# Editing a minibinder against a DUF2147 protein

The target is a DUF2147 domain-containing protein from Bacteroidota, possibly just one domain of it.

Target sequence: MKMFIILAVFFSPFCAKSQNWTSWQPLGYGLEISYKYSKYNDCSSYHFVRIRNNSANTYCYVRVSFDTYCRGKKNEYRETVSQNRMKPGEILESRGNWFLGTGGASDAKIDRLTDYNCKKLIGQ

Starting binder, 85 residues: SILQDILFDLLKLLQKEYVKQNNKSKPLRKQINIVKLKLYLVFQLEQGNAAGAAEAAAAIAAAEAADDADDDDDDNYSFFSKRSQ

Folding the sequences together gives this model.
Amino acid sequence: MKMFIILAVFFSPFCAKSQNWTSWQPLGYGLEISYKYSKYNDCSSYHFVRIRNNSANTYCYVRVSFDTYCRGKKNEYRETVSQNRMKPGEILESRGNWFLGTGGASDAKIDRLTDYNCKKLIGQ
Amino acid sequence: SILQDILFDLLKLLQKEYVKQNNKSKPLRKQINIVKLKLYLVFQLEQGNAAGAAEAAAAIAAAEAADDADDDDDDNYSFFSKRSQ
């Protein structure tokens, strides 16, 4: 009989659950999103988000949202990230954020976007 | 922890109210962000990361001190901690 010993005495769930950043996904207007997250339970996760501006434009305000899920059901709340002023070529990276949901930012879309003069391009 | 549980419950309540207001309330977005920063702070403290905790505390103080802007397109806080080109 072979004895199987779990030698991961010092492994923490957070260390073991780190993920690679997803490939950049387009949002439109040269903006792209990438994310990584660790599922904490069926209804919460710890997320990192990056947004990249591959356009030649400076945007005065950027707001992006995406859905999350709890036990397979879409949450009514849409997670939202935003930034005042975003220059061409910039990459913005978040600190870790707790979400009351899972599923990552795979369906992200721009909620609000304004140009360098703060005039509306997307949103109300 | 008890504090973490309280913050998650508060986050849930704020998010429900934000949905009731058609995802448009800037004051609620601000409060949701502040609670998320507090959750981040608690997490950094539990991990023993003093630098992360100090960053979080500074971000919370800045967010709480900020006035509401007249323009709906000027959030007085930032989720993003790094900026590069």
């Amino acid at each position: 009989m072979k004895m199987f010993i779990i030698l991961a005495v010092f492994f923490s769930p957070f260390c073991a659950k780190s993920q690679n950043w997803t490939s950049w996904q387009p949002l439109g207007y040269g903006l792209e999103i990438s994310y990584k997250y660790s599922k904490y339970n069926d209804c919460s996760s710890y997320h990192f988000v990056r947004i990249r501006n591959n356009s030649a434009n400076t945007y005065c305000y950027v707001r992006v949202s995406f859905d999350t899920y709890c036990r397979g059901k879409k949450n009514e709340y849409r997670e939202t990230v935003s930034q005042n002023r975003m220059k061409p070529g910039e990459i913005l990276e978040s600190r870790g954020n707790w979400f009351l949901g899972t599923g990552g930012a795979s369906d992200a879309k721009i909620d609000r976007l304004t140009d360098y003069n703060c005039k509306k391009l997307i949103g109300q | 922890s008890i504090l973490q549980d309280i913050l998650f419950d508060l986050l849930k309540l704020l998010q429900k109210e934000y949905v009731k207001q058609n995802n448009k309330s800037k004051p609620l977005r601000k409060q949701i962000n502040i609670v998320k920063l507090k959750l981040y702070l608690v997490f950094q403290l539990e991990q023993g990361n003093a630098a992360g905790a100090a960053e979080a505390a500074a971000a919370i103080a800045a967010a709480e001190a900020a006035d509401d802007a007249d323009d709906d397109d000027d959030d007085n806080y930032s989720f993003f901690s790094k900026r590069s080109q």

The site spans target strands and loops, mixing hydrophobic residues (Tyr77, Val81, Leu92, Trp98, Leu100) with charged ones (Arg63, Glu90, Glu93, Arg95, Arg112). The binder meets it with helices, an acidic loop and a short strand.

All structures and outcomes here are computed, with nothing measured in an assay. Each mutant is compared with the incumbent, the best design so far.

## 1. R83E

How does R83E alter the way the binder recognises the target?

Result: Predicted recognition worsens.

Arg83, on the binder's strand, forms a salt bridge with target Glu90, hydrogen-bonds to the Arg85 backbone and leans on Leu92. Glutamate keeps no steady contact, probably because it brings negative charge toward Glu90.

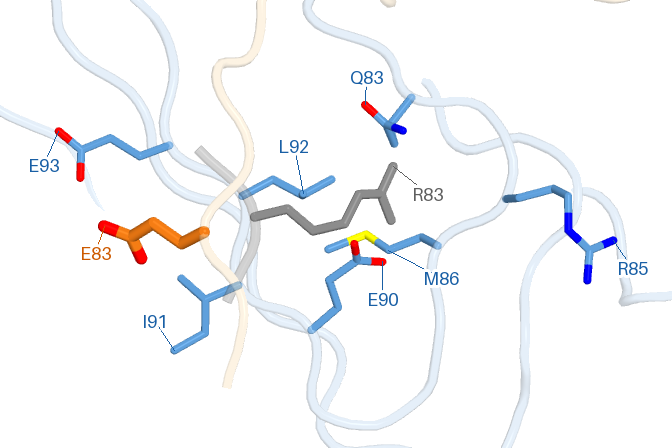
R83E near target Arg85, Glu90 and Leu92, with the old side chain gray, the new one orange and target residues blue. The close-ups each come from a single predicted structure, whose polar contacts are dashed; the text follows the consensus of the predictions, so the two can differ.

## 2. K24L

Would K24L make the binder better?

Result: Probably not; it looks far worse.

Lys24 sits in a binder loop without steady target contact, yet with leucine the complex cannot be modelled confidently. The contacts offer no explanation.

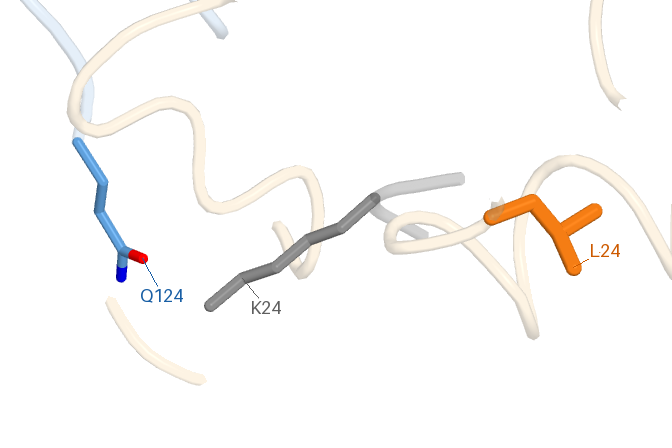
K24L laid onto the earlier pose, with target Gln124.

## 3. D73A

Is the D73A mutant a better binder than the incumbent?

Result: No, they are predicted to be on par.

Asp73, in the binder's acidic loop, rests against target Tyr61 and pairs with Arg112. Alanine gives up both and only grazes Asn84, so those contacts seem dispensable here.

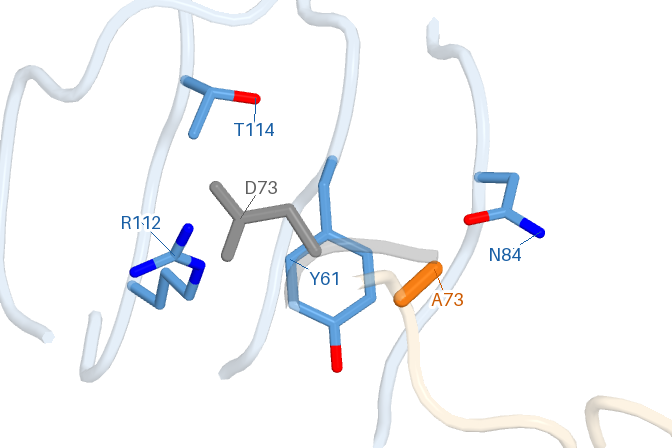
D73A with target Tyr61, Asn84 and Arg112.

## 4. K24T

Would dropping K24T mean missing a better binder?

Result: No, predicted binding declines sharply.

Threonine, like leucine, leaves no reliable model of the complex. With no steady contact to lose, this binder position may matter through the shape of its loop.

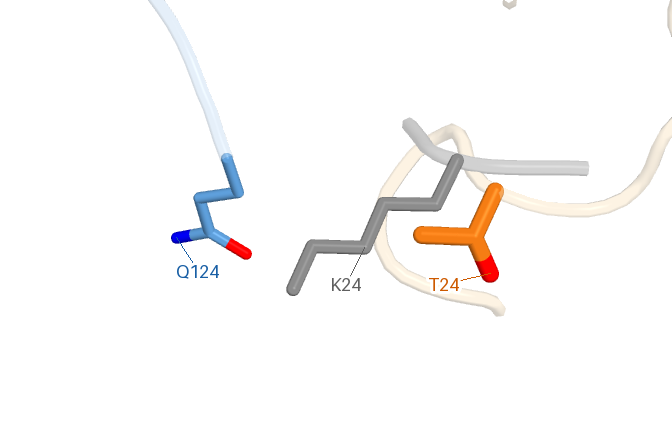
K24T laid onto the earlier pose, with target Gln124.

## 5. F79N

Could F79N give the binder a tighter hold on the target?

Result: Yes, the predicted hold is tighter, and this mutant becomes the incumbent.

Phe79, just before the binder's strand, touches target Val81 and Asn97 and makes a backbone hydrogen bond to Arg95. Asparagine retains Val81 and Arg95 and adds hydrogen bonds to the Ser82 backbone. Binder Asp73 also trades its Arg112 salt bridge for one with Arg63. A small polar side chain plausibly lets the backbones draw together.

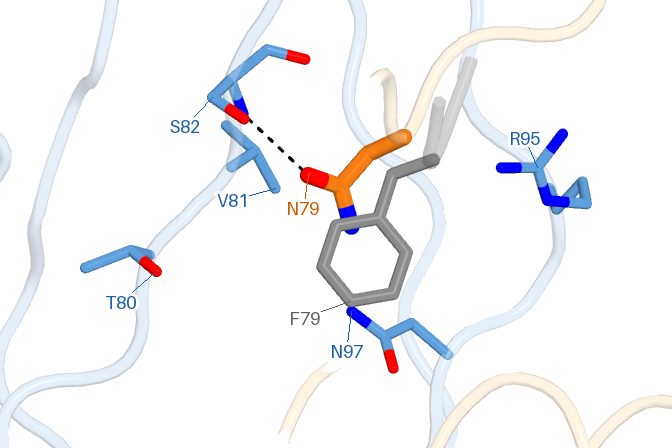
F79N with target Val81, Ser82, Arg95 and Asn97.

## 6. L39V

Were the binder to carry L39V, how would it fare against the incumbent?

Result: Likely far worse.

Leu39, in the binder's second helix, brushes target Trp98. Valine meets target Tyr46 instead as the binder repositions, and binder Phe8 loses Trp98. A shorter, beta-branched side chain may unsettle the helices.

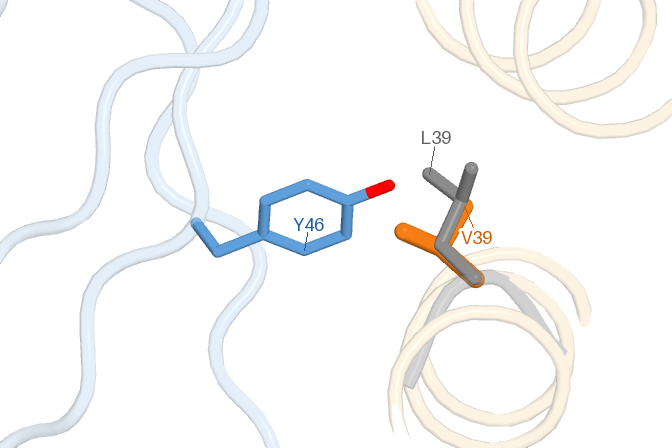
L39V with target Tyr46, the old binder laid onto the new pose.

## 7. F80L

What does F80L do to recognition of the target?

Result: Recognition is predicted to worsen.

Phe80, on the binder's strand, nestles among eight target residues, including Ile51, Val81 and Leu92. Leucine keeps most but loses Val49 and Gln83, and nearby backbone bonds to target Arg95 disappear. The pocket appears to want the larger ring.

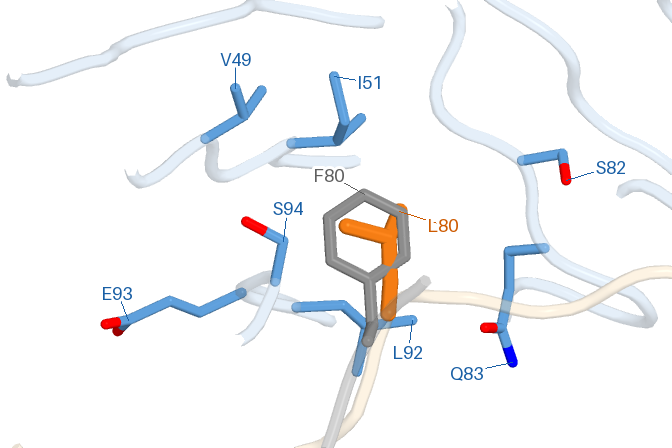
F80L with target Val49, Ile51, Gln83 and Leu92.

## 8. N79Y

Would N79Y improve the binder?

Result: Probably not; it looks much worse.

Tyrosine lies against target Ser94 and Asn97, giving up binder Asn79's contact with Val81 and its hydrogen bonds to Ser82 and Arg95. Both aromatics tried here trail asparagine, suggesting that a ring obstructs backbone pairing.

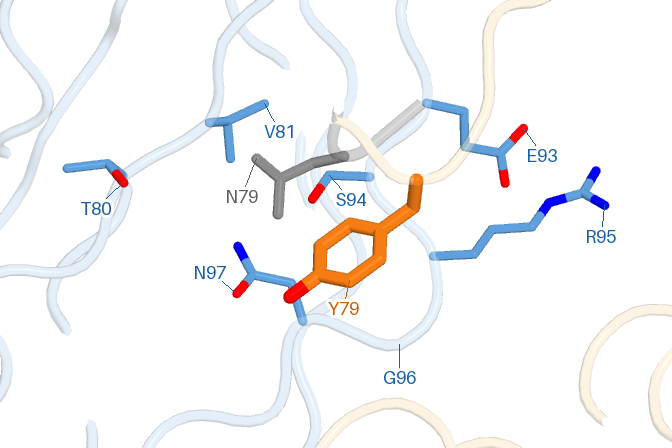
N79Y with target Val81, Ser94, Arg95 and Asn97.

## 9. E55Y

Does the E55Y mutant bind better than the incumbent?

Result: No, it is predicted to be a far poorer binder.

Glu55, in the binder's third helix, forms a salt bridge with target Arg95. With tyrosine, no dependable binding arrangement emerges. Losing the charge pair is a plausible cause, though added bulk could contribute.

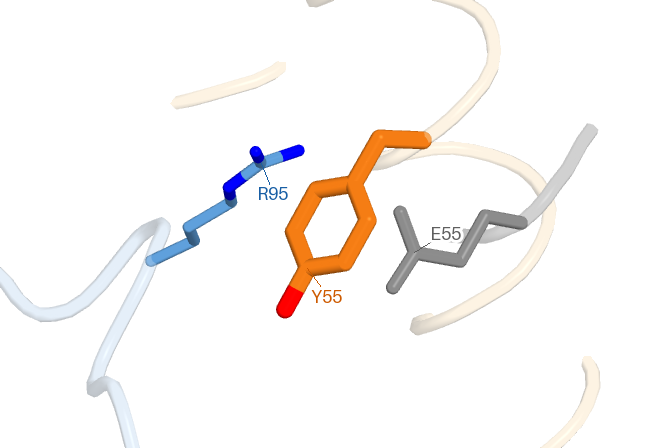
E55Y with target Arg95.

## 10. K24Q

Would leaving out K24Q mean overlooking a better binder?

Result: No, it is expected to bind about the same, so the incumbent stays.

Lysine and glutamine both just skim target Gln124. Given the leucine and threonine mutants, this binder loop may prefer a long, flexible, polar side chain, charged or not.

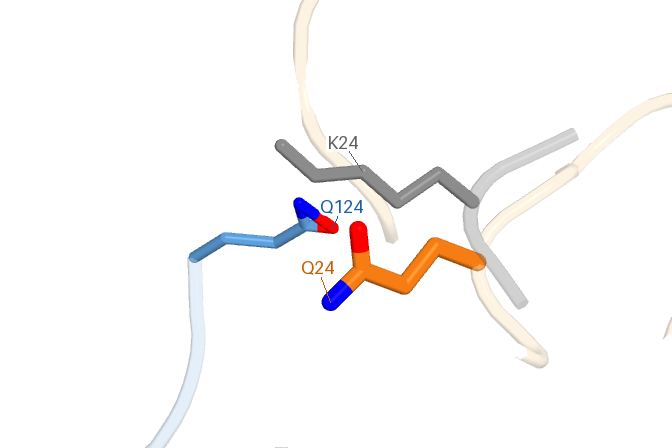
K24Q with target Gln124.

## 11. R29M

Could R29M tighten the binder's hold?

Result: No, the modelled hold is looser.

Arg29, in the binder's second helix, lies against target Arg63 despite their like charges. Methionine removes that repulsion but only grazes target Tyr77 and Thr80, while binder Asp73 and Asp75 lose their salt bridges to Arg63. Arg29 may help organise this charged cluster.

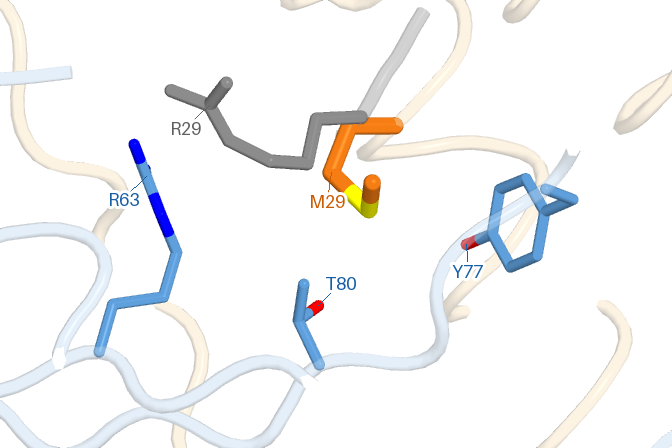
R29M with target Arg63, Tyr77 and Thr80.

## 12. S78F

How would a binder carrying S78F fare against the incumbent?

Result: Likely much worse.

Binder loop residue Ser78 hydrogen-bonds to target Gln83 and, through its backbone, to Arg95. Phenylalanine still touches Gln83 but makes neither bond, and the acidic loop loses salt bridges to target Arg63 and Arg112. The lost hydroxyl and added bulk may both matter.

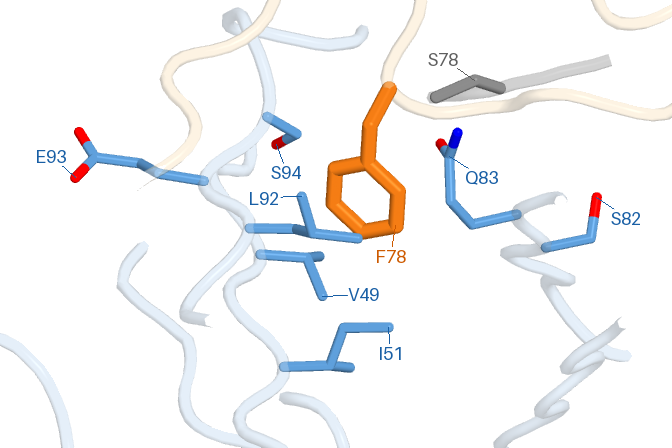
S78F with target Ser82, Gln83 and Leu92.

## 13. L11M

How does L11M change the way the binder recognises the target?

Result: Predicted recognition worsens greatly.

Leu11, in the binder's first helix, rests on target Leu100. Methionine also reaches Phe99, but the binder settles differently, losing contacts with target Trp98 and Arg63. Leucine's compact shape may seat the helix better.

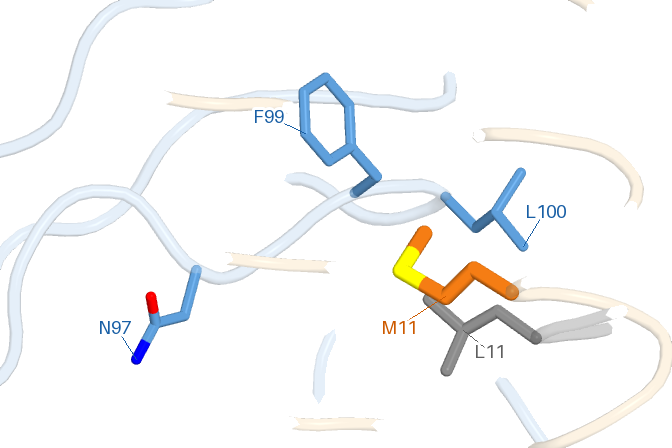
L11M with target Phe99 and Leu100.

## 14. Q15K

Would Q15K make a better binder?

Result: Probably not; it looks far worse.

Gln15, also in the binder's first helix, lies against target Tyr77. Lysine keeps that contact and adds a salt bridge to target Glu79, but the binder moves and its Phe8 loses target Leu100. The new charge pair may pull the helix out of place.

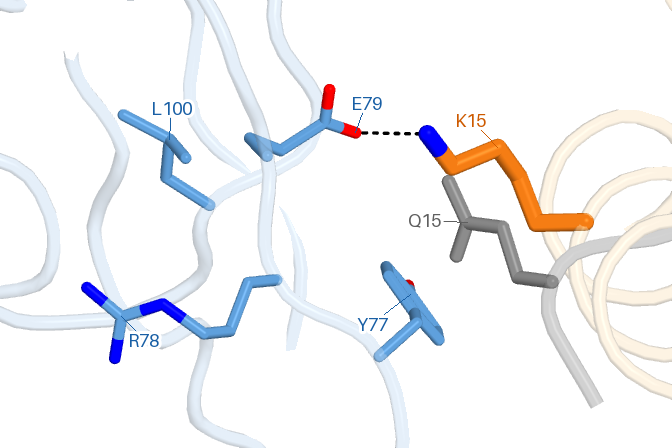
Q15K with target Tyr77, Glu79 and Leu100.

## 15. F43A

Is the F43A mutant a better binder than the incumbent?

Result: Yes, it is predicted to be better, and it becomes the incumbent, with F79N retained.

Phe43, in the binder's second helix, contacts target Tyr46 and Trp98, whereas alanine has no steady partner. Elsewhere, binder Lys36 gains a hydrogen bond to target Asn97, and binder Asn23 one to the Glu76 backbone, although some loop bonds go, including binder Asn79's to target Arg95. Removing the ring may let the helices settle more favorably.

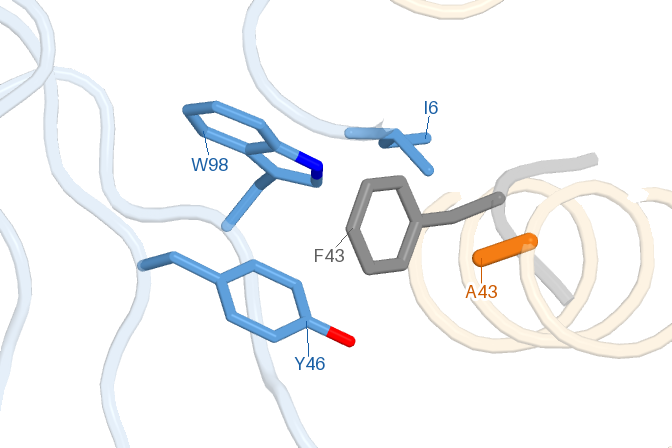
F43A with target Tyr46 and Trp98.

## 16. S78T

Would setting S78T aside mean missing a better binder?

Result: No, predicted binding declines.

Threonine swaps binder Ser78's hydrogen bond to target Gln83 for contact with Val81 and backbone pairing with Ser82. Binder Asn23 and Asp73 lose hydrogen bonds too. As with phenylalanine, extra bulk seems to disturb this loop.

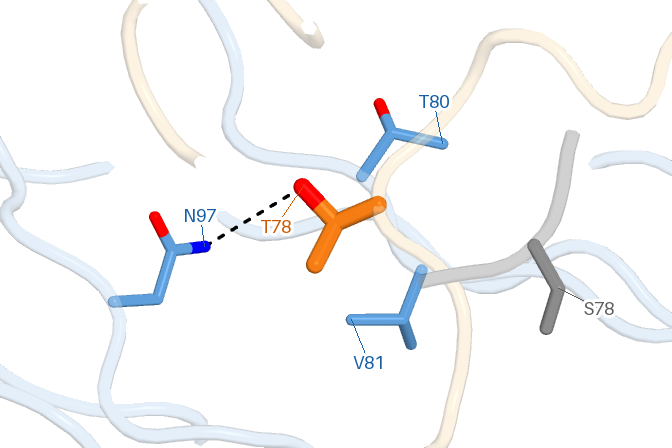
S78T with target Thr80 and Val81, the old binder laid onto the new pose.

## 17. D73E

Could D73E strengthen the binder's hold?

Result: No, the predicted hold is far looser.

Binder Asp73 now makes a salt bridge and a backbone hydrogen bond to target Arg63, and touches Arg112. Glutamate pairs only with Arg112, and binder Lys36 loses hydrogen bonds to target Asn97 and Trp98. Since alanine was tolerated in the starting design, extra length may be the problem, though the backgrounds differ.

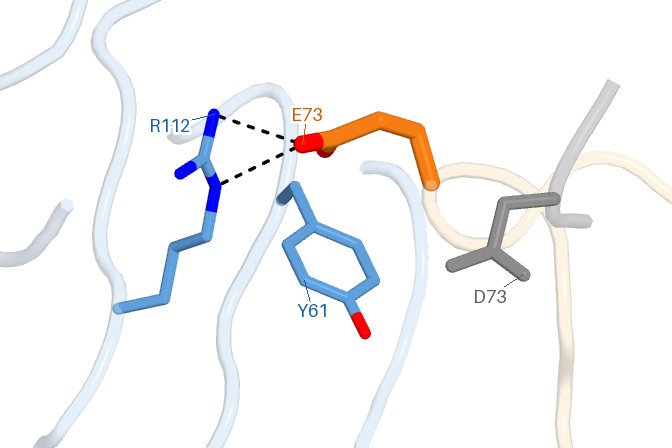
D73E with target Tyr61 and Arg112, the old binder laid onto the new pose.

## What this target wants

The best design carries F43A/F79N. It is predicted to bind far better than the starting binder, with a confidently modelled interface.

Final sequence: SILQDILFDLLKLLQKEYVKQNNKSKPLRKQINIVKLKLYLVAQLEQGNAAGAAEAAAAIAAAEAADDADDDDDDNYSNFSKRSQ

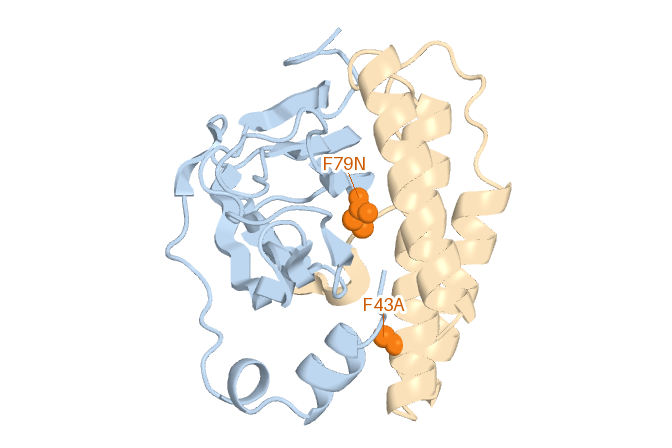
The final complex, with the target pale blue, the binder pale orange and the side chains changed by F43A/F79N as orange spheres.

The predictions favor a binder strand that pairs with target Ile91 and Glu93, with a large aromatic at binder position 80 and arginine at 83 facing target Glu90. Just before that strand, they favor small polar residues, Ser78 and Asn79, over bulkier ones.

Around the target's arginines, they favor keeping binder Glu55 against Arg95, and binder Asp73 and Arg29 beside Arg63. Along the helices, binder Leu11, Gln15 and Leu39 suit target Leu100, Tyr77 and Trp98 respectively. Binder position 43 does better with alanine than phenylalanine, and position 24 with lysine or glutamine than leucine or threonine.

The models argue against reversing the charge at binder position 83, putting rings at 78 or 79, or assuming that similar side chains are interchangeable. They also suggest caution over a new contact, even a salt bridge, that displaces the rest of the binder.